# A nanobody against the actinorhodin acyl carrier protein

The Act minimal PKS acyl carrier protein from Streptomyces poses a problem of mixed chemistry. At this site, a helix bearing basic and aliphatic side chains lies beside acidic loops, so a binder must accommodate both charges and some nonpolar surface in a small area. All structures and outcomes here are computed predictions, and none comes from an assay.

Target: MAEFGQAELEEIMRQSMGEDEPVDLSAQDTRTFEELGYDSLAVLEVVNRIARTYEVQLPEEELAEVKTPIGLLAFVKERLRAAA

Starting nanobody: QVKLEESGGGLVQAGGSLRLSCAASGSTLSLFSTGWFRQAPGKEREFVADIDSSGDSTYYADSVKGRFTIYRDNYKNTVYLQMNSLKPEDTAVYYCNAFDYSERKNYWGQGTQVTVSS

Co-folded model of the target and the binder:
Amino acid sequence: MAEFGQAELEEIMRQSMGEDEPVDLSAQDTRTFEELGYDSLAVLEVVNRIARTYEVQLPEEELAEVKTPIGLLAFVKERLRAAA
Amino acid sequence: QVKLEESGGGLVQAGGSLRLSCAASGSTLSLFSTGWFRQAPGKEREFVADIDSSGDSTYYADSVKGRFTIYRDNYKNTVYLQMNSLKPEDTAVYYCNAFDYSERKNYWGQGTQVTVSS
């Protein structure tokens, strides 16, 4: 499978919202999904696509405190290492 | 297969700095996502920092952003973690990890102890 990183998350986020514009995150971006215009359904779609694409378990109860895309990046990278 | 050997840990006073090294052998780090994790006594291992296989992108846990820097030297086949402004809560065993996305396989070092005294 392809490597998971910021570019991959940005593309998944763009597709979830049906936007023509790229999602541009800084490496230390503090904006929440809500601040970026992502409602709970859009966030769920992002999470579900990551889980399918990378074959990783992303338990909803552990995601409750993940409010930002950069926080989600870190969480997924952690889960990939735990699953192996 | 890749083998990882950490070094550079030790005892340092709060506010101090250390640089951890993770020397890789048996394969080139350009084939892996490489990172640092840490585990304090009685706690789960937690993510600290990651650098992608190209070396172009770096990622950090919120708790270390602005204080820690991960970087790679391809000629030495080594990943470094520069740790500045160290705090007692940074005390842990630090592990180097290389992750192969194609095989879905983790390679772990043996760890190096970092102790930050107040």

Numbering is sequential along each chain and follows no antibody scheme. Mutations are always in the binder, and each trial modifies the template, the best design so far.

Initially, binder D50 forms salt bridges with target K77 and R81, while framework residues F37 and W108 pack against that arginine. In CDR3, Y101 lies against the target's N-terminus.

## Around the target's R81 and N-terminus

Trial 1 combines S33V in CDR1 with D52S in CDR2. S33 hydrogen-bonds to target R81 through both backbone and side chain, and D52 sits near the like charge of target E3. The interface is predicted to become much weaker. No reliable pose emerges, so new contacts cannot be read. Losing the serine hydroxyl may outweigh any relief of repulsion, though the mutations are not separated.

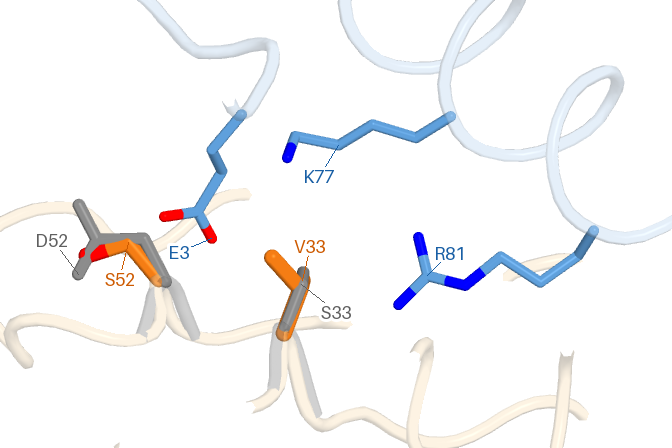
S33V and D52S, overlaid on the template's pose, near target E3, K77 and R81, with old side chains gray, new ones orange and target residues blue. These views use one predicted model apiece and draw its polar contacts as dashes; the description keeps to bonds found in a majority of the models.

Trial 2 pairs D52N, again beside target E3, with F99K in CDR3, where the phenylalanine packs against target M1, L80 and R81. Predicted binding strength seems far lower than for the template. The variant has no dependable placement. A plausible cause is lysine bringing positive charge into a largely nonpolar contact beside an arginine.

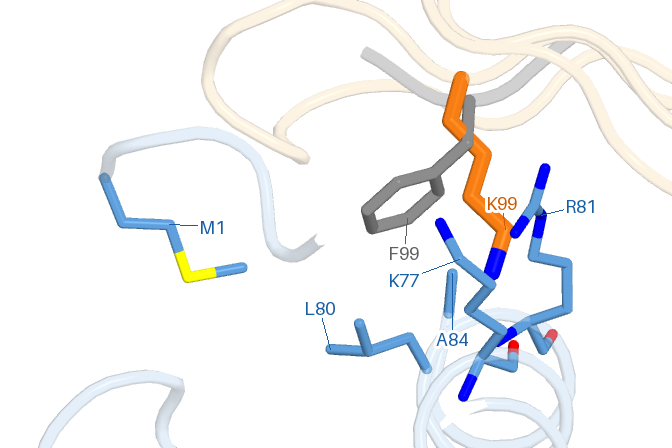
F99K, overlaid on the template's pose, with target M1, K77, L80, R81 and A84.

Trial 3 makes N97D, S102V and N106L in CDR3. N97 hydrogen-bonds to target R81, S102 grazes target M1, and N106 bonds to that arginine's backbone while packing on it and target A84. Predicted binding is reduced. D97 gains a salt bridge to R81, but L106 lacks the backbone bond, and binder S33 and Y59 also lose hydrogen bonds. One new charge pair apparently cannot repay these losses.

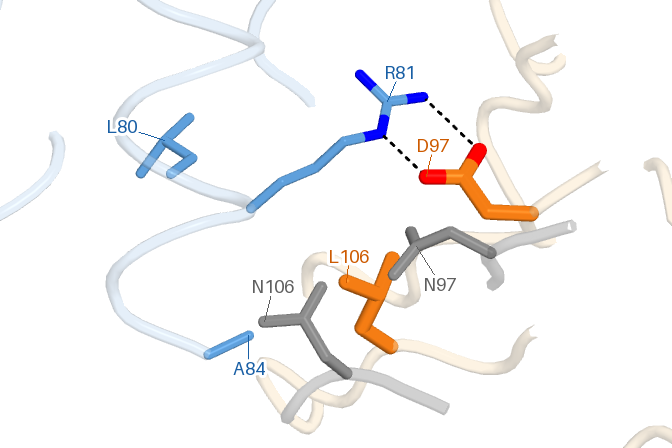
N106L and N97D beside target L80, R81 and A84.

Trial 4 applies F99Y and R104L. F99 rests on target M1, L80 and R81, while R104 touches target M1 and E55 and hydrogen-bonds to the backbone of Y54 and E55. The computed call is binding greatly weakened relative to the template. The complex cannot be modelled with confidence. The added hydroxyl may fit poorly, and leucine cannot make arginine's side-chain hydrogen bonds.

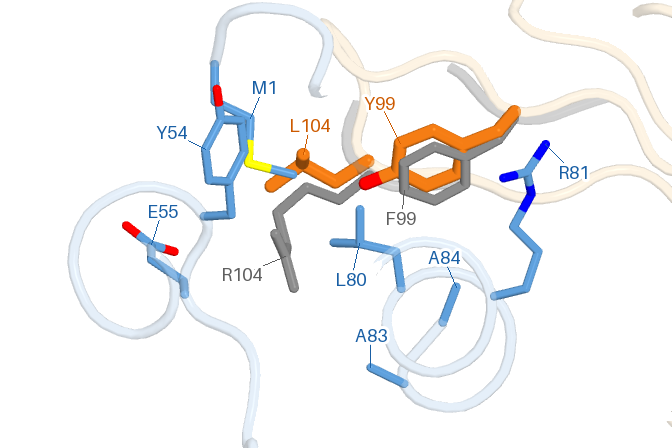
R104L and F99Y, overlaid on the template's pose, near target M1, Y54, E55, L80 and R81.

Trial 5 brings together S33G, F99I and Y101F. S33 and F99 both contact target R81. Y101 packs on target M1 through F4, Y54 and L80, and hydrogen-bonds to the F4 backbone. The modelled interface becomes much weaker. No trustworthy pose remains. Two hydroxyls and an aromatic ring disappear together, and any of these losses could matter.

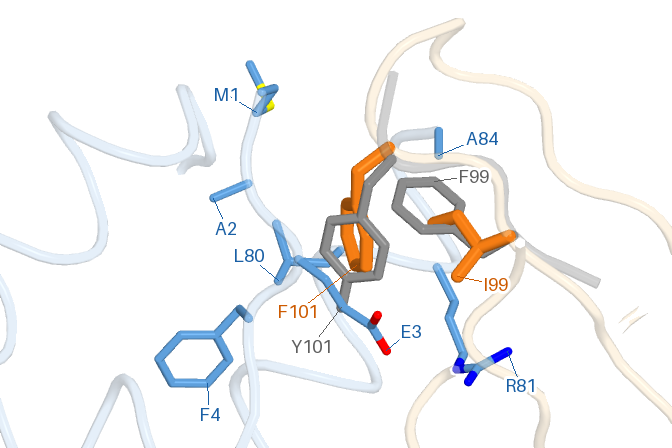
Y101F and F99I with target M1 through F4, L80, R81 and A84.

Trial 6 introduces D50V, R104I and N106L. D50 pairs with target K77 and R81, while R104 and N106 hydrogen-bond to the target's backbone. Expected binding strength falls far below the template's. The pose is again unresolved. Nonpolar replacements probably leave the target's charged and polar groups without partners.

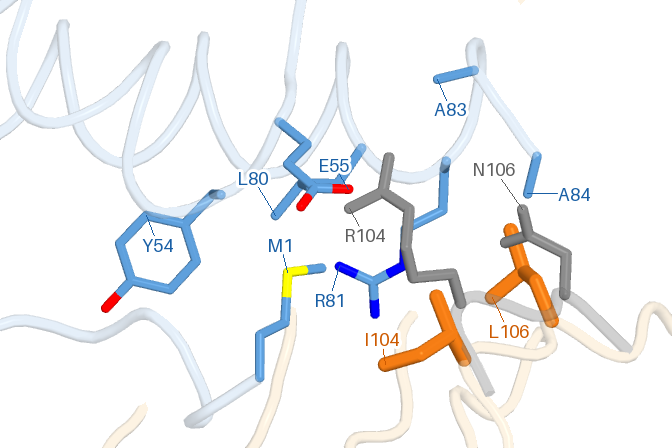
R104I and N106L, overlaid on the template's pose, near target Y54, E55, R81 and A84.

Trial 7 makes N106S alone, changing the asparagine that bonds to the target R81 backbone and packs on R81 and A84. Binding is tentatively predicted to improve. Serine keeps those contacts. Binder F47 gains packing on target K77, F99 reaches target A84 and K65 bonds to the target A27 backbone, although R104 loses its backbone bonds. A smaller polar residue may let the surfaces settle together better. N106S enters the template.

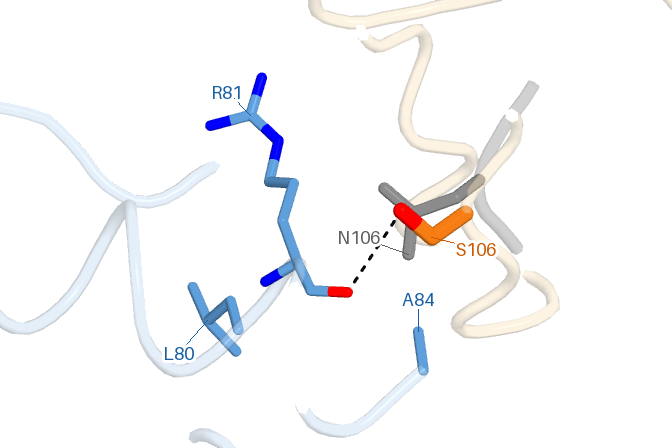
N106S beside target L80, R81 and A84.

## CDR1 and CDR2 between target E3 and K77

Trial 8 tests S33E, replacing the serine that hydrogen-bonds to target R81. Predicted binding is about unchanged relative to the template. E33 forms salt bridges with target K77 and R81 but also approaches target E3. Binder R104 trades its salt bridge to target E55 for backbone bonds. Attraction may be offset by repulsion and the cost of burying charge. The template keeps serine.

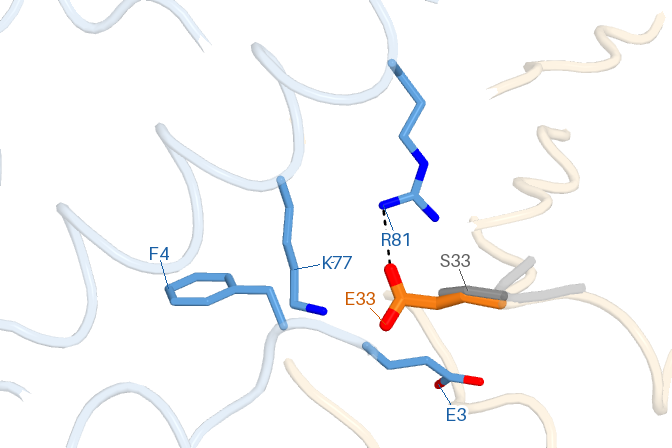
S33E among target E3, F4, K77 and R81.

Trial 9 combines F32Y, D52E and Y59Q. F32 has no steady target contact, D52 neighbors target E3, and Y59 packs on target G5, Q6, L73 and K77. The interface is predicted to become stronger. Q59 hydrogen-bonds to K77 while still packing on it and L73. E52 packs on E3 despite the negative charges of E3 and target E8, and Y32 makes no lasting contact. The amide's bond to lysine is a plausible benefit, but no mutation is isolated. All three carry forward.

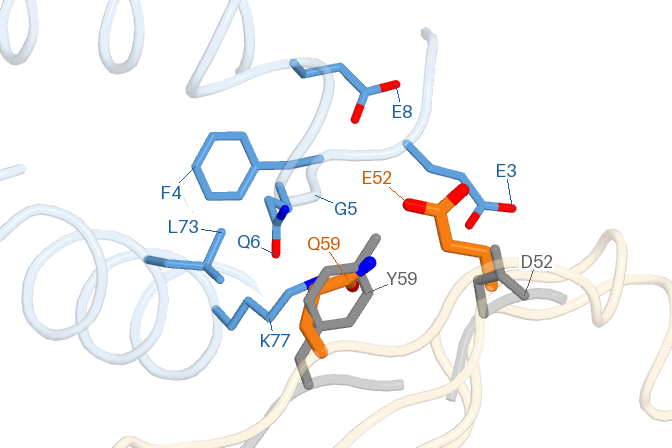
Y59Q and D52E near target E3, Q6, E8, L73 and K77.

Trial 10 applies S33E with S57D. S33 now holds only its side-chain bond to target R81, and S57 has no steady contact. Predicted binding strength seems higher than for the template. E33 again bridges K77 and R81 on the target, D57 stays clear of it, and S106 loses its backbone bond. Because S33E alone was neutral earlier, the gain may depend on D57, the changed template or both. Both mutations are retained.

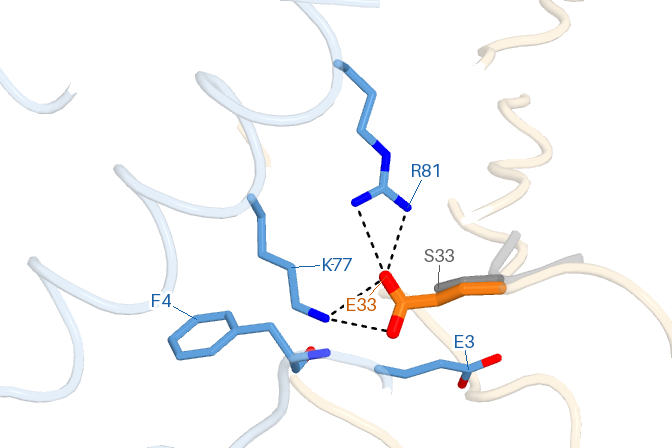
S33E with target E3, F4, K77 and R81.

## Across the CDR loops

Trial 11 makes E103A at a CDR3 position without steady target contact. Computed binding appears unchanged. Alanine makes no contact either, suggesting that this glutamate contributes little. The template stays as it is.

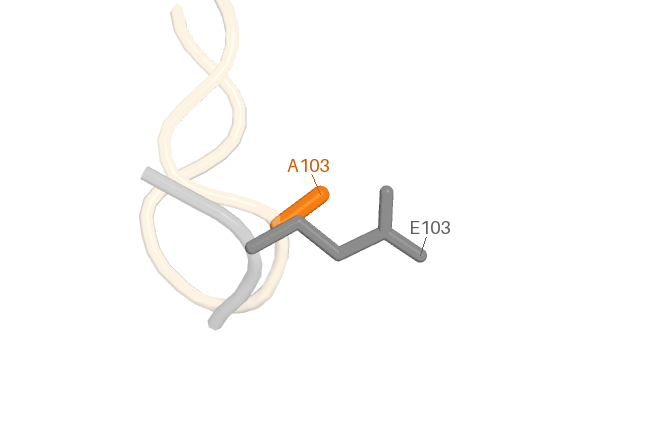
E103A, with no target residue close enough to draw.

Trial 12 combines E33D, Q59Y and E103K. E33 bridges target K77 and R81, Q59 hydrogen-bonds to K77 and packs on target G5, Q6 and L73, and E103 has no regular partner. The prediction is sharply weakened binding. D33 keeps only the K77 bridge, reaching R81 through a backbone bond. Y59 packs on target I70, L73 and K77 without the hydrogen bond, and K103 stays out of contact. Framework R45 loses its salt bridge to target E78. The shorter acid and bulkier ring may together shift the binder along the helix.

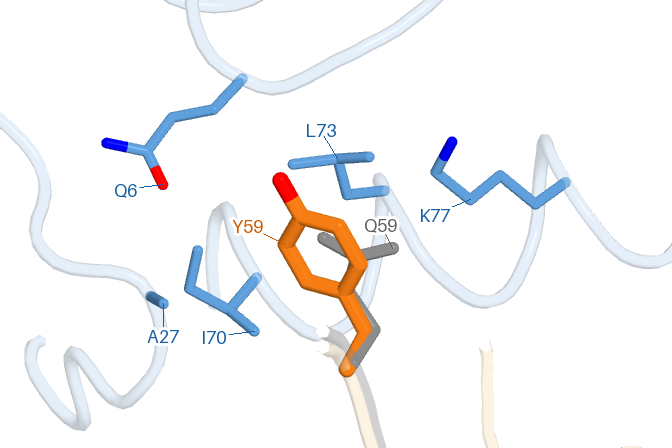
Q59Y, with the old binder overlaid on the new pose, near target Q6, A27, I70, L73 and K77.

Trial 13 introduces E52K, N97Y and R104H. E52 sits near target E3 and E8, N97 bonds to target R81, and R104 bonds to the target E55 backbone. The modelled interface becomes weaker. K52 gains a salt bridge to E8 and Y97 still bonds to R81, but H104 only packs on E55. Binder R45 and Q59 lose their polar links to target E78 and K77. Those losses seem to outweigh the local charge match.

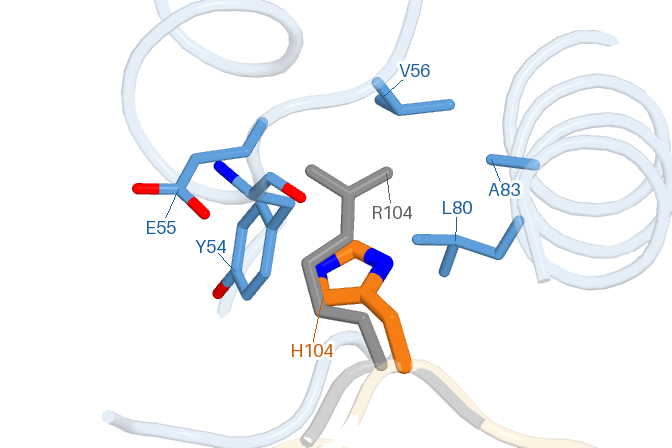
R104H beside target Y54, E55, V56, L80 and A83.

Trial 14 makes Q59L, N97Q and K105I. Q59 hydrogen-bonds to target K77, N97 bonds to and packs on target R81, and K105 skims target A84. Predicted binding strength is far below the template's. L59 packs on target A74 and K77 without a hydrogen bond, Q97 keeps its bond but not its packing, and I105 remains peripheral. Binder F37 loses packing on target K77 and E78, and R45 its salt bridge. As in trial 12, removing Q59 accompanies a looser framework contact, which suggests that its amide helps position the binder.

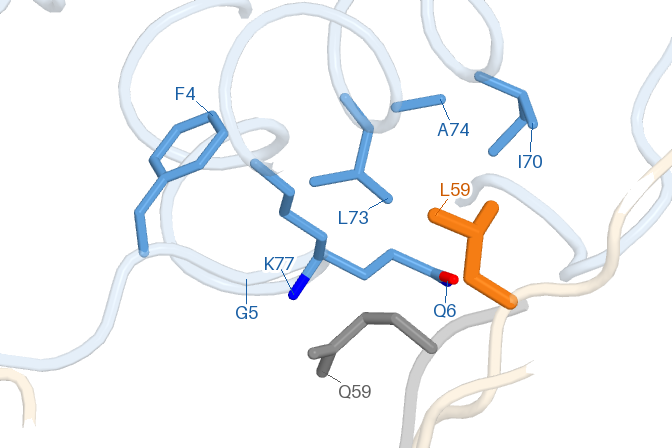
Q59L near target G5, Q6, L73, A74 and K77.

Trial 15 tests L31I in CDR1, where leucine has no steady target contact. Predicted binding is essentially unchanged. Isoleucine also stays off the target, which likely explains the indifference. Leucine is kept.

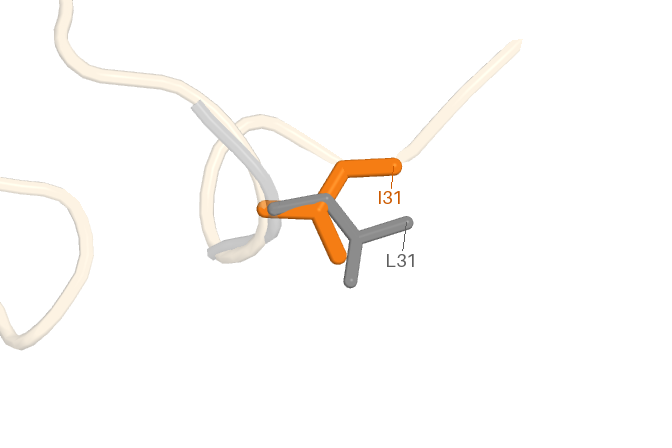
L31I, with no target residue within drawing range.

Trial 16 pairs S53Y with K105Q. S53 hydrogen-bonds to target E3 through backbone and side chain, while K105 only brushes target A84. The computed call is weakened binding relative to the template. Y53 keeps the backbone bond and packs on E3, binder S54 picks up bonds to E3, and Q105 stays marginal. However, binder Y101 loses packing on target F4 and Y54, so the new ring may disturb that neighboring contact.

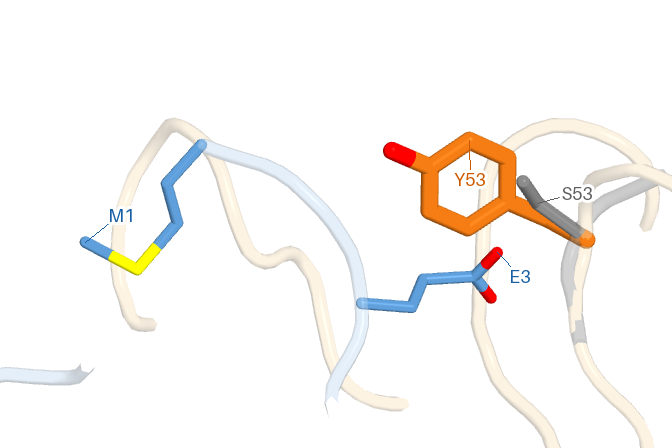
S53Y beside target M1 and E3.

## What this target wants

The best design comes from trial 10 and carries F32Y, S33E, D52E, S57D, Y59Q and N106S. Its interface is modelled with confidence, and it is predicted to bind far better than the starting nanobody.

Final nanobody: QVKLEESGGGLVQAGGSLRLSCAASGSTLSLYETGWFRQAPGKEREFVADIESSGDDTQYADSVKGRFTIYRDNYKNTVYLQMNSLKPEDTAVYYCNAFDYSERKSYWGQGTQVTVSS

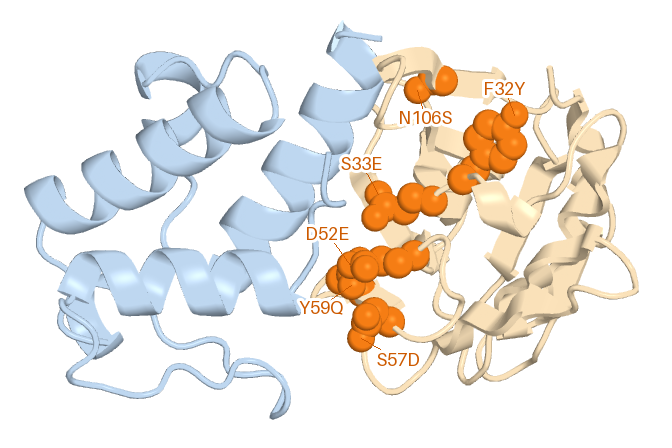
The whole final complex, with the target pale blue, the binder pale orange and side chains that differ from the start as orange spheres.

The predictions favor a binder organized around target K77 and R81. Binder E33 and D50 supply acids that reach both, and the amides of Q59 and N97 add hydrogen bonds. Framework F37, F47 and W108 pack along that helix, and R45 pairs with target E78. In CDR3, they favor keeping F99 against target L80 and R81, Y101 against the N-terminus, R104 at the target E55 backbone and a small serine at 106. Binder S53 suits target E3, while positions 31 and 103 tolerate the single changes tried.

The predictions argue against replacing polar contacts with hydrophobic side chains, altering F99 or adding bulk at 53. They also give no support to removing the acid at 52 merely because it faces other acids. These cautions come from combined mutations, so each remains an inference about the individual position.